Interviewer: What is the target?

Designer: A chemotaxis phosphatase CheX-like domain-containing protein from Candidatus Methanosuratincola, possibly just one domain of it. The site combines helices with neighboring loops. All structures and binding effects here are computed estimates, untested by experiment.

Interviewer: The target sequence is: MAQMAIFDEELAEKVKSAIEEILRIDFRFAVKIGKGRPDWIMKDLDEDLYYIGILSRIGRPINAYMLMVIDFASADEMMNSLINDHIFNFDDFKQSAMQEFCNIAIGAFASEIGRKMGARIDYTIPLVAVDMPSALTDAITAIVSDCNTDQIEMNFLSELPPIKIKLIMFKDGDQDQPQT

The starting nanobody, numbered sequentially, is: QVQLVETGGGLVQAGGSLRLSCAASGRTVSKYAMAWFRQAPGTEREFVALIFAVGSAFYADSVKGRFVISRDNDKNMAYLQMNSLKSEDTAIYYCGAIPFSNLSNPGSASAVAYWGQGTQVTVSS

The two are predicted to dock like this:
């Protein structure tokens, strides 16, 4: 059966609005829709910085992953806390709060997709990793198929307060084809 | 609007247990951290425990190891299991819902956007 074009600008607008409502911050954002590979996700990031990578799996009928990537300074601004240079001391509360944020954002995404498809969309509790871009890439490619699949990339930018969020949804490479 | 109703309070002997429940209505609480606070007469509301929708839980030092917070997002419920109760646990216990934007001061009563009406817990010696 023909598959609907799920990754579109309407979806991006709904996700943007949800993120702005959660944070009470207006963002500029750039959207890229197309095909991509998981190992290309991080190449525009600063290799010398640590990031929080937050990954969730979205179930049937989409069968996709959502990845959120946030640097530490941005995470502190989202928490409305003092900027903290203690990369080694990122505490359990802040990490859990970013996991919670990602979970709320994926819930908004799943709700919009569910509306479009007339189906409830289930998703996993997000996995969290903290590392530099190359290590996060290695961790992600250990979990997901290294396939060129449909993806939507959203980059959110606020200057005051200074926040950068990268959000990427990409289809799992294995579920568009039935197997015997 | 979120409306919260606490149940399960009552009189219990020291060393005993109680389980408090918080039922939410009007809107799902899956977007909120859920928390318990308590207030003894003549004091300010004091943080007890907080649980994120993802399941991570955080406790005041005075209750750590004795109380367990939990939630059921499908049923729109939060719970506080209170074990090894002491007379100093006597208070009105309040359920609260905390939006993400308010988490800059975790454990502060000012973070709570929606409160329940409270349930009395009295621990006799």
């Amino acid at each position: 059966m023909a598959q609907m074009a799920i990754f579109d600008e309407e979806l991006a607008e709904k996700v943007k609005s949800a993120i702005e409502e959660i944070l009470r911050i207006d963002f500029r954002f750039a959207v890229k829709i197309g095909k991509g590979r998981p190992d290309w996700i991080m190449k525009d990031l600063d290799e010398d910085l640590y990031y929080i990578g937050i990954l969730s799996r979205i179930g049937r009928p989409i069968n996709a992953y959502m990845l959120m990537v946030i640097d530490f300074a941005s995470a502190d601004e989202m928490m409305n806390s003092l900027i903290n240079d203690h990369i080694f001391n990122f505490d359990d509360f802040k990490q859990s709060a970013m996991q919670e944020f990602c979970n709320i954002a994926i819930g908004a995404f799943a709700s919009e997709i569910g509306r479009k498809m007339g189906a409830r969309i289930d998703y996993t509790i997000p996995l969290v990793a903290v590392d530099m871009p190359s290590a996060l890439t290695d961790a992600i490619t250990a979990i997901v198929s290294d396939c060129n699949t449909d993806q939507i990339e959203m980059n959110f930018l606020s200057e005051l307060p200074p926040i950068k969020i990268k959000l990427i949804m990409f289809k799992d490479g294995d579920q568009d084809q039935p197997q015997t | 609007q979120v409306q919260l109703v606490e149940t399960g309070g009552g009189l219990v002997q020291a060393g005993g247990s109680l389980r408090l429940s918080c039922a939410a209505s009007g809107r799902t609480v899956s977007k909120y951290a859920m928390a318990w606070f308590r207030q003894a007469p003549g004091t300010e509301r004091e943080f007890v425990a907080l649980i994120f929708a993802v399941g991570s839980a955080f406790y005041a030092d005075s209750v750590k190891g004795r109380f367990v917070i939990s939630r059921d997002n499908d049923k729109n419920m939060a719970y506080l299991q209170m074990n090894s109760l002491k007379s100093e646990d006597t208070a009105i216990y309040y359920c609260g819902a905390i939006p993400f934007s308010n988490l800059s001061n975790p454990g502060s009563a000012s973070a709570v956007a929606y409160w329940g009406q409270g349930t009395q817990v009295t621990v006799s010696s």

How do they meet?

Designer: The binder's CDR2 loop lies along the target helix bearing F93, S96 and E100, while CDR3 reaches target I22, R24 and F101. This design is our template, the best so far, on which each step builds.

Interviewer: What about K to I at position 31, A to H at 33, A to K at 53 and S to D at 101?

Designer: Predicted affinity is far lower, with no reliable pose. Binder A33 and A53 sit by target E100, where these replacements might fit poorly, but no swap is isolated.

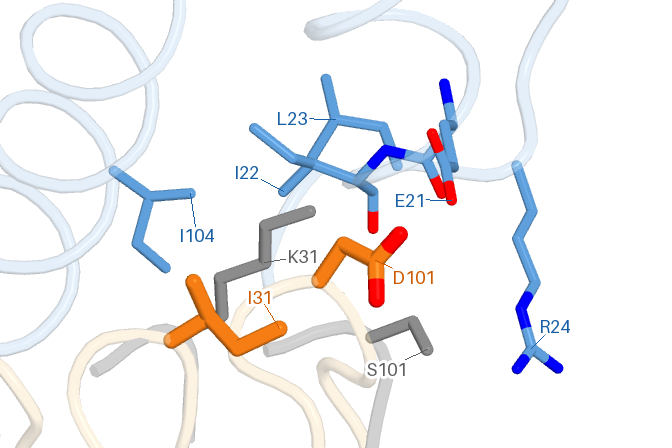
S to D at 101 and K to I at 31 are overlaid on the earlier pose near target R24 and I104, with old side chains gray, new ones orange and target residues blue. Throughout, dashed lines are the polar contacts of just the one model drawn; a bond that most other predictions lack is treated as absent in the text.

Interviewer: And F to L at position 100?

Designer: Predicted affinity decreases. In CDR3, leucine keeps target I22 and F101 and adds E100 and I104, but loses L23, A97 and M98. On this template, it may underfill the largely hydrophobic pocket.

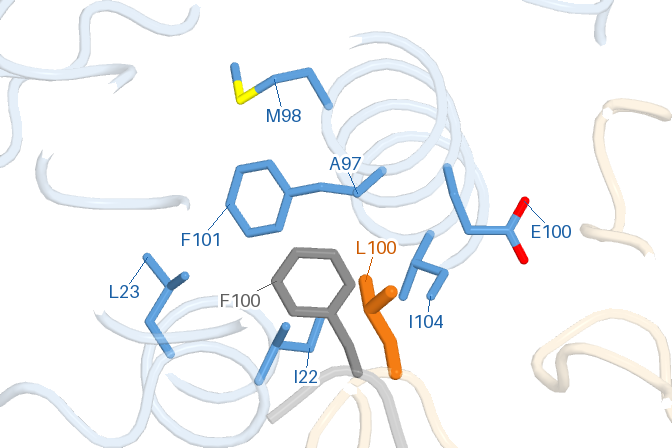
F to L at 100 is shown among target I22, A97 and F101.

Interviewer: Take V to L at position 54, S to I at 101, S to R at 104 and A to D at 113.

Designer: That scores below the template. Binder L54 keeps valine's contacts, I101 adds target L23, R104 hydrogen-bonds to the target backbone at L23 and M78, and D113 makes no lasting contact. These contacts don't explain the loss.

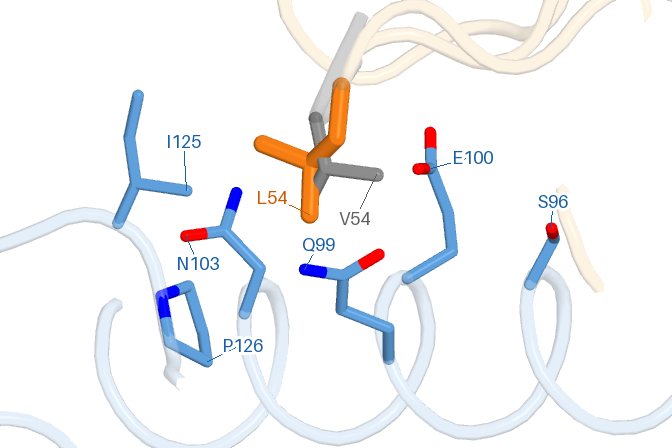
V to L at 54 appears beside target Q99, N103 and I125.

Interviewer: What of Y to I at position 32, F to L at 58, S to G at 101 and L to G at 103?

Designer: A large predicted loss, and the placement is uncertain. The binder gives up a ring resting on target F93 and S96, and the glycines may loosen CDR3.

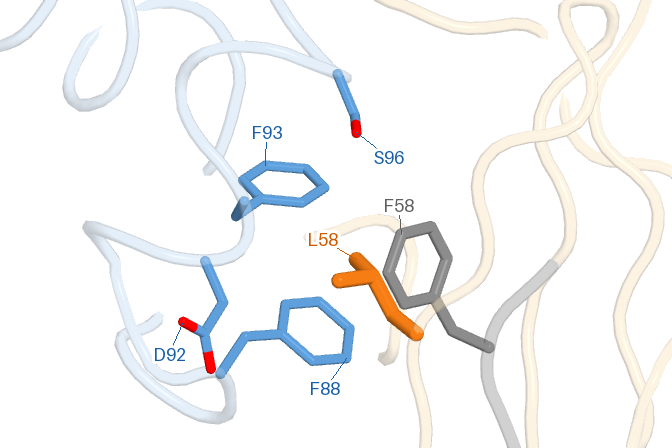
F to L at 58 is drawn with target D92, F93 and S96.

Interviewer: How about F to H at position 52?

Designer: Predicted affinity decreases sharply, leaving no dependable pose. This CDR2 phenylalanine covers target F93, S96, A97 and E100. Histidine is probably too polar to replace it.

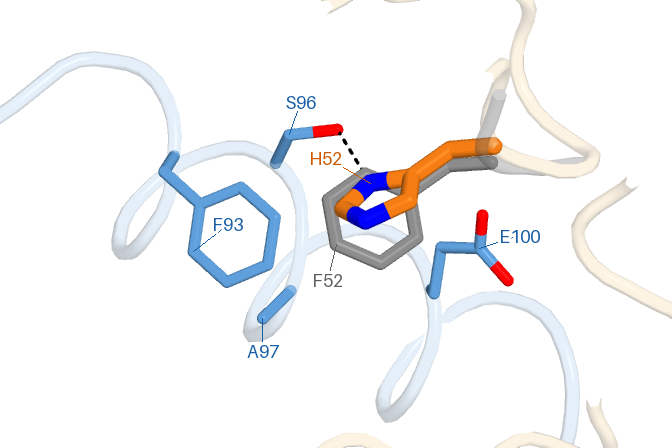
F to H at 52 is shown with target F93, A97 and E100.

Interviewer: Consider S to V at position 56, F to L at 100, S to Y at 101 and S to N at 104.

Designer: It scores far below the template and docks ambiguously. Valine lacks the hydroxyl of binder S56, which hydrogen-bonds to target S96, though any swap could contribute.

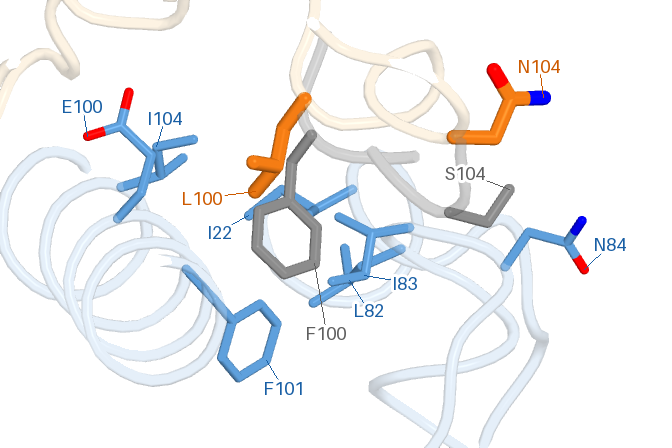
F to L at 100 and S to N at 104 appear near target I22 and L82.

Interviewer: And F to D at position 52, A to P at 53, V to I at 54 and F to Y at 100?

Designer: Predicted affinity is much lower, without a trustworthy pose. Aspartate would bring negative charge near target E100, and proline lacks the backbone NH that binder A53 probably offers that glutamate.

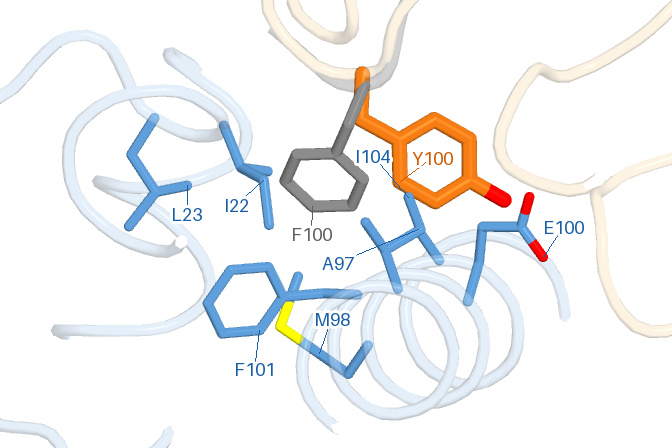
F to Y at 100 is overlaid on the earlier pose near target I22 and F101.

Interviewer: What does L to F at position 50 do?

Designer: It brings a predicted loss. The ring presses on target F93, which leucine only grazes, but binder V54 loses target I125. The added bulk may displace CDR2.

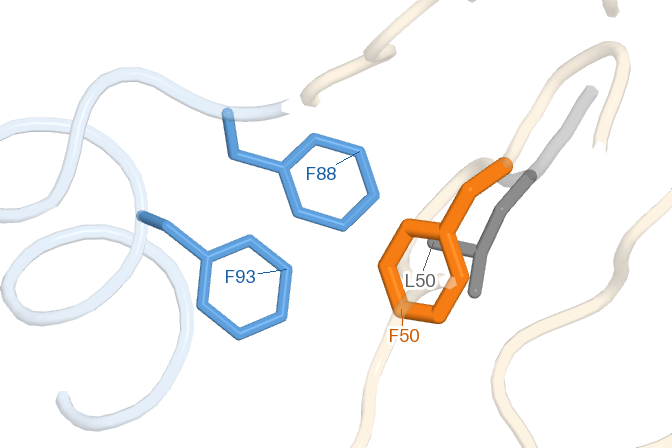
L to F at 50 is drawn with target F88 and F93.

Interviewer: Now A to I at position 53, F to H at 58, F to L at 100 and S to G at 104?

Designer: Predicted affinity decreases steeply, and the pose is unresolved. Among other possible causes, histidine may be too polar for the spot where binder F58 lies on target F93.

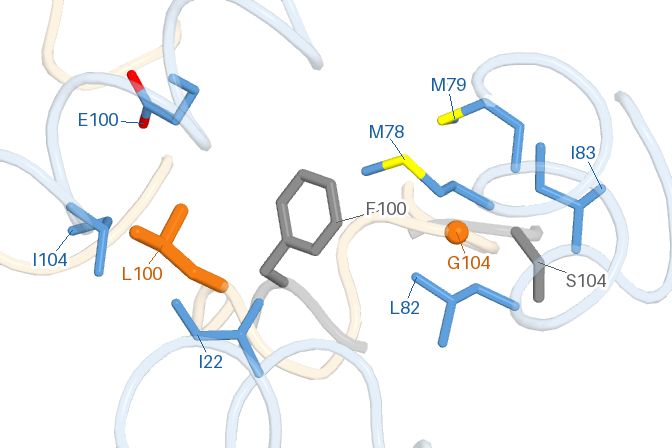
F to L at 100 and S to G at 104 appear near target I22 and M79.

Interviewer: What about F to S at position 52, A to H at 53, V to S at 54 and S to Q at 56?

Designer: Another large predicted loss, with no clear placement. Serines probably cannot cover target F93 and I125 as the original CDR2 side chains do.

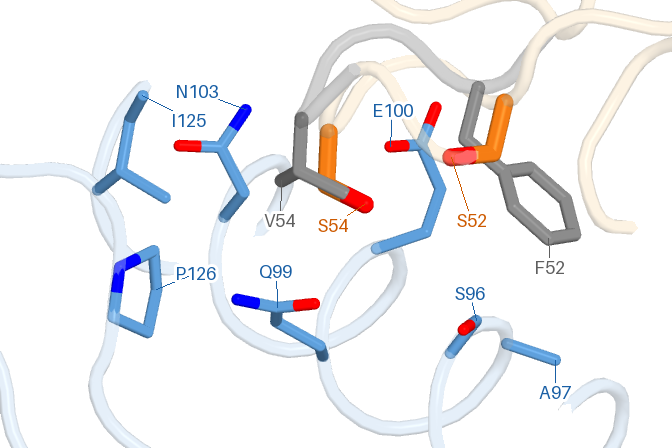
V to S at 54 and F to S at 52 are overlaid on the earlier pose near target E100 and I125.

Interviewer: Take A to R at position 53, F to L at 58, F to Q at 100 and L to A at 103.

Designer: That scores far below the template, and no convincing pose emerges. One possible cause is polar glutamine in the pocket lined by target I22 and F101.

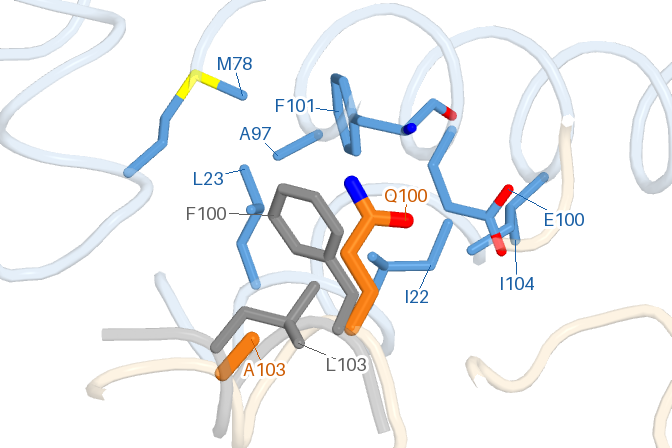
F to Q at 100 and L to A at 103 are overlaid on the earlier pose near target I22 and M78.

Interviewer: And L to I at position 50, F to L at 58, F to Q at 100 and S to A at 104?

Designer: Predicted affinity is again far lower, with docking uncertain. The same rings are removed from binder positions 58 and 100, which suggests a shared cause without establishing one.

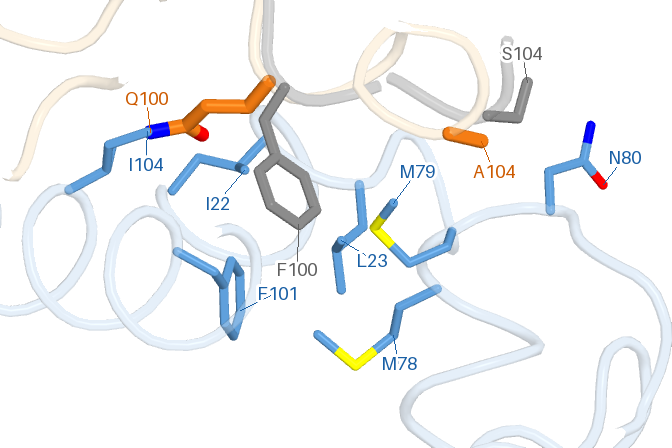
F to Q at 100 and S to A at 104 are overlaid on the earlier pose near target F101 and N80.

Interviewer: How about A to Q at position 53, S to N at 104, P to K at 106 and G to S at 107?

Designer: Predicted affinity increases, and this becomes the template. Binder Q53 keeps the backbone bond to target E100 and adds a hydrogen bond to N103. Binder N104 leaves target N80 to hydrogen-bond with the backbone of S81 and L82, and rests against L82 and I83. Binder K106 gives up proline's contact with target F93 and, like S107, only brushes the target loop. The new hydrogen bonds plausibly help, but the swaps share the credit.

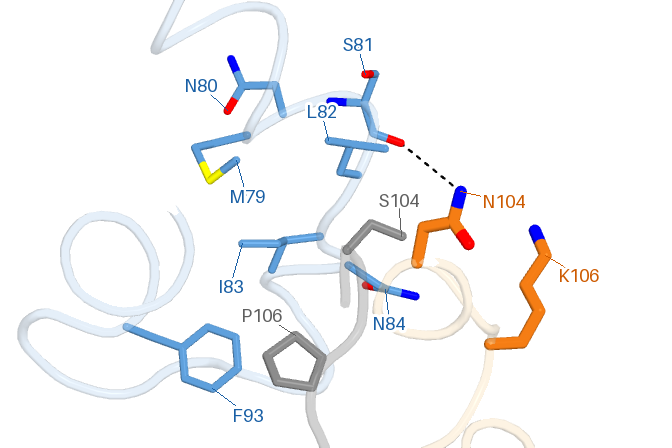
S to N at 104 and P to K at 106 are shown with target S81, L82 and F93.

Interviewer: What of F to Y at position 52, F to Y at 58, F to D at 100 and S to M at 101?

Designer: The predicted loss is large, and the pose unreliable. Aspartate would bury charge beside target I22 and E100, and binder S101's hydrogen bond to target R24 is probably forfeited.

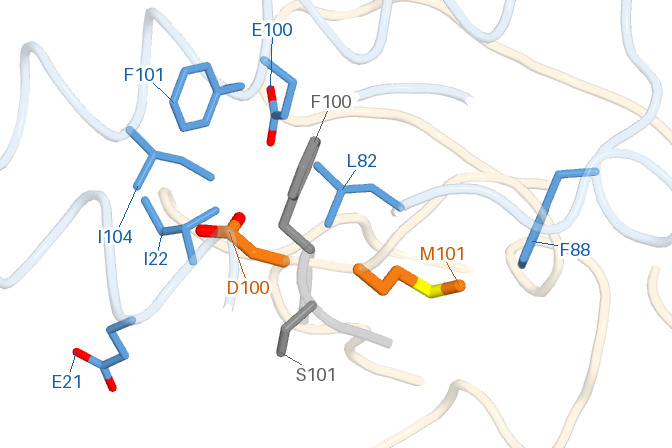
F to D at 100 and S to M at 101 are overlaid on the earlier pose near target I22 and E100.

Interviewer: Consider V to L at position 54, N to S at 104, K to P at 106 and S to G at 107.

Designer: Predicted affinity is much lower. Binder L54 loses target I125. Binder S104 returns to target N80, abandoning the bonds to S81 and L82, while P106 settles on target F88 and F93. Binder Q53 remains, so it evidently cannot offset these swaps.

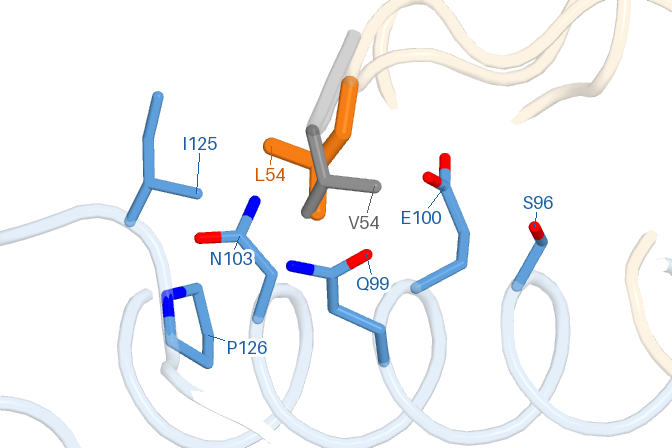
V to L at 54 appears with target E100, N103 and I125.

Interviewer: And S to E at position 107?

Designer: It scores far below the template. Serine only skims target I87, and glutamate makes no stable contact, but the pose shifts. Binder K31 trades target I104 for a salt bridge with E21, and binder Q53 loses its bond to target N103. A peripheral swap can apparently unsettle distant contacts.

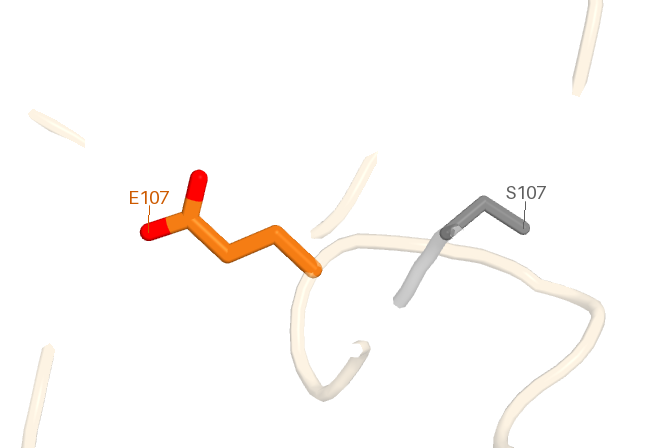
S to E at 107 is shown with the old binder overlaid on the new pose and no target residue close enough to draw.

Interviewer: Take F to S at position 52, Q to L at 53, L to N at 103 and N to F at 104.

Designer: A large predicted loss, with no settled pose. Binder positions 53 and 104 lose their hydrogen-bonding side chains, while 52 and 103 turn polar beside target F93. Any of these could contribute.

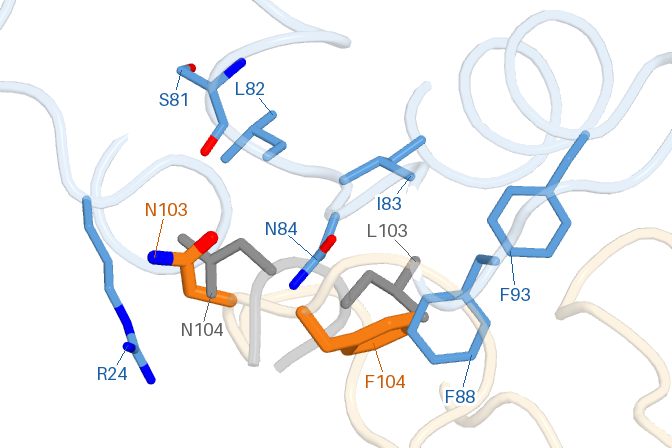
N to F at 104 and L to N at 103 are overlaid on the earlier pose near target S81, I83 and F93.

Interviewer: What does F to L at position 100 do on this template?

Designer: It gives a predicted gain and is carried forward. Leucine keeps target I22, E100, F101 and I104, trading A97 for L82, while binder S101 moves its packing from target R24 to I22. The same swap earlier lowered predicted affinity and did not reach L82, so the altered CDR3 may now position leucine better.

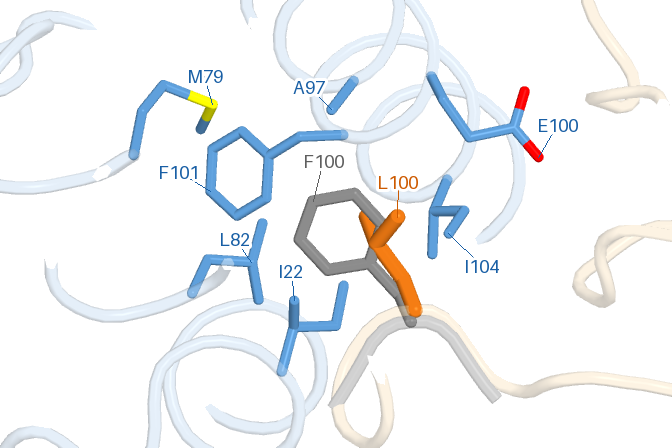
F to L at 100 is shown among target I22, L82 and F101.

Interviewer: Which design is best overall?

Designer: That last one, carrying Q53, L100, N104, K106 and S107. Its predicted affinity is far higher than the starting design's, and its modeled interface is confident.

Its sequence is: QVQLVETGGGLVQAGGSLRLSCAASGRTVSKYAMAWFRQAPGTEREFVALIFQVGSAFYADSVKGRFVISRDNDKNMAYLQMNSLKSEDTAIYYCGAIPLSNLNNKSSASAVAYWGQGTQVTVSS

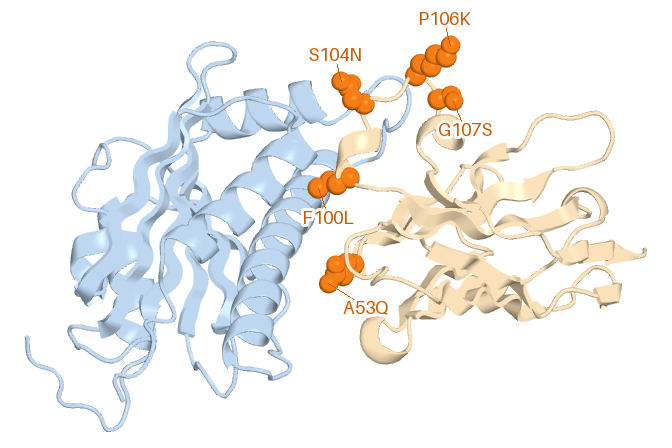
The final complex is shown with the target pale blue, the binder pale orange and the side chains that differ from the start as orange spheres.

Interviewer: What does this target want from a binder?

Designer: The predictions favor phenylalanines at binder positions 52 and 58 over target F93, valine at 54 against target I125, and backbone hydrogen bonds to target E100. Polar Q53 and S56 suit target N103 and S96. In CDR3, they favor L103 against target I83, F88 and F93, asparagine at 104 bonding to the target's loop backbone, and a hydrophobic residue at 100, with leucine preferred once the other swaps are present. They disfavor histidine at 52, phenylalanine at 50 and glutamate at 107. Polar or charged residues at 100 also look unfavorable, though they only appear alongside other swaps.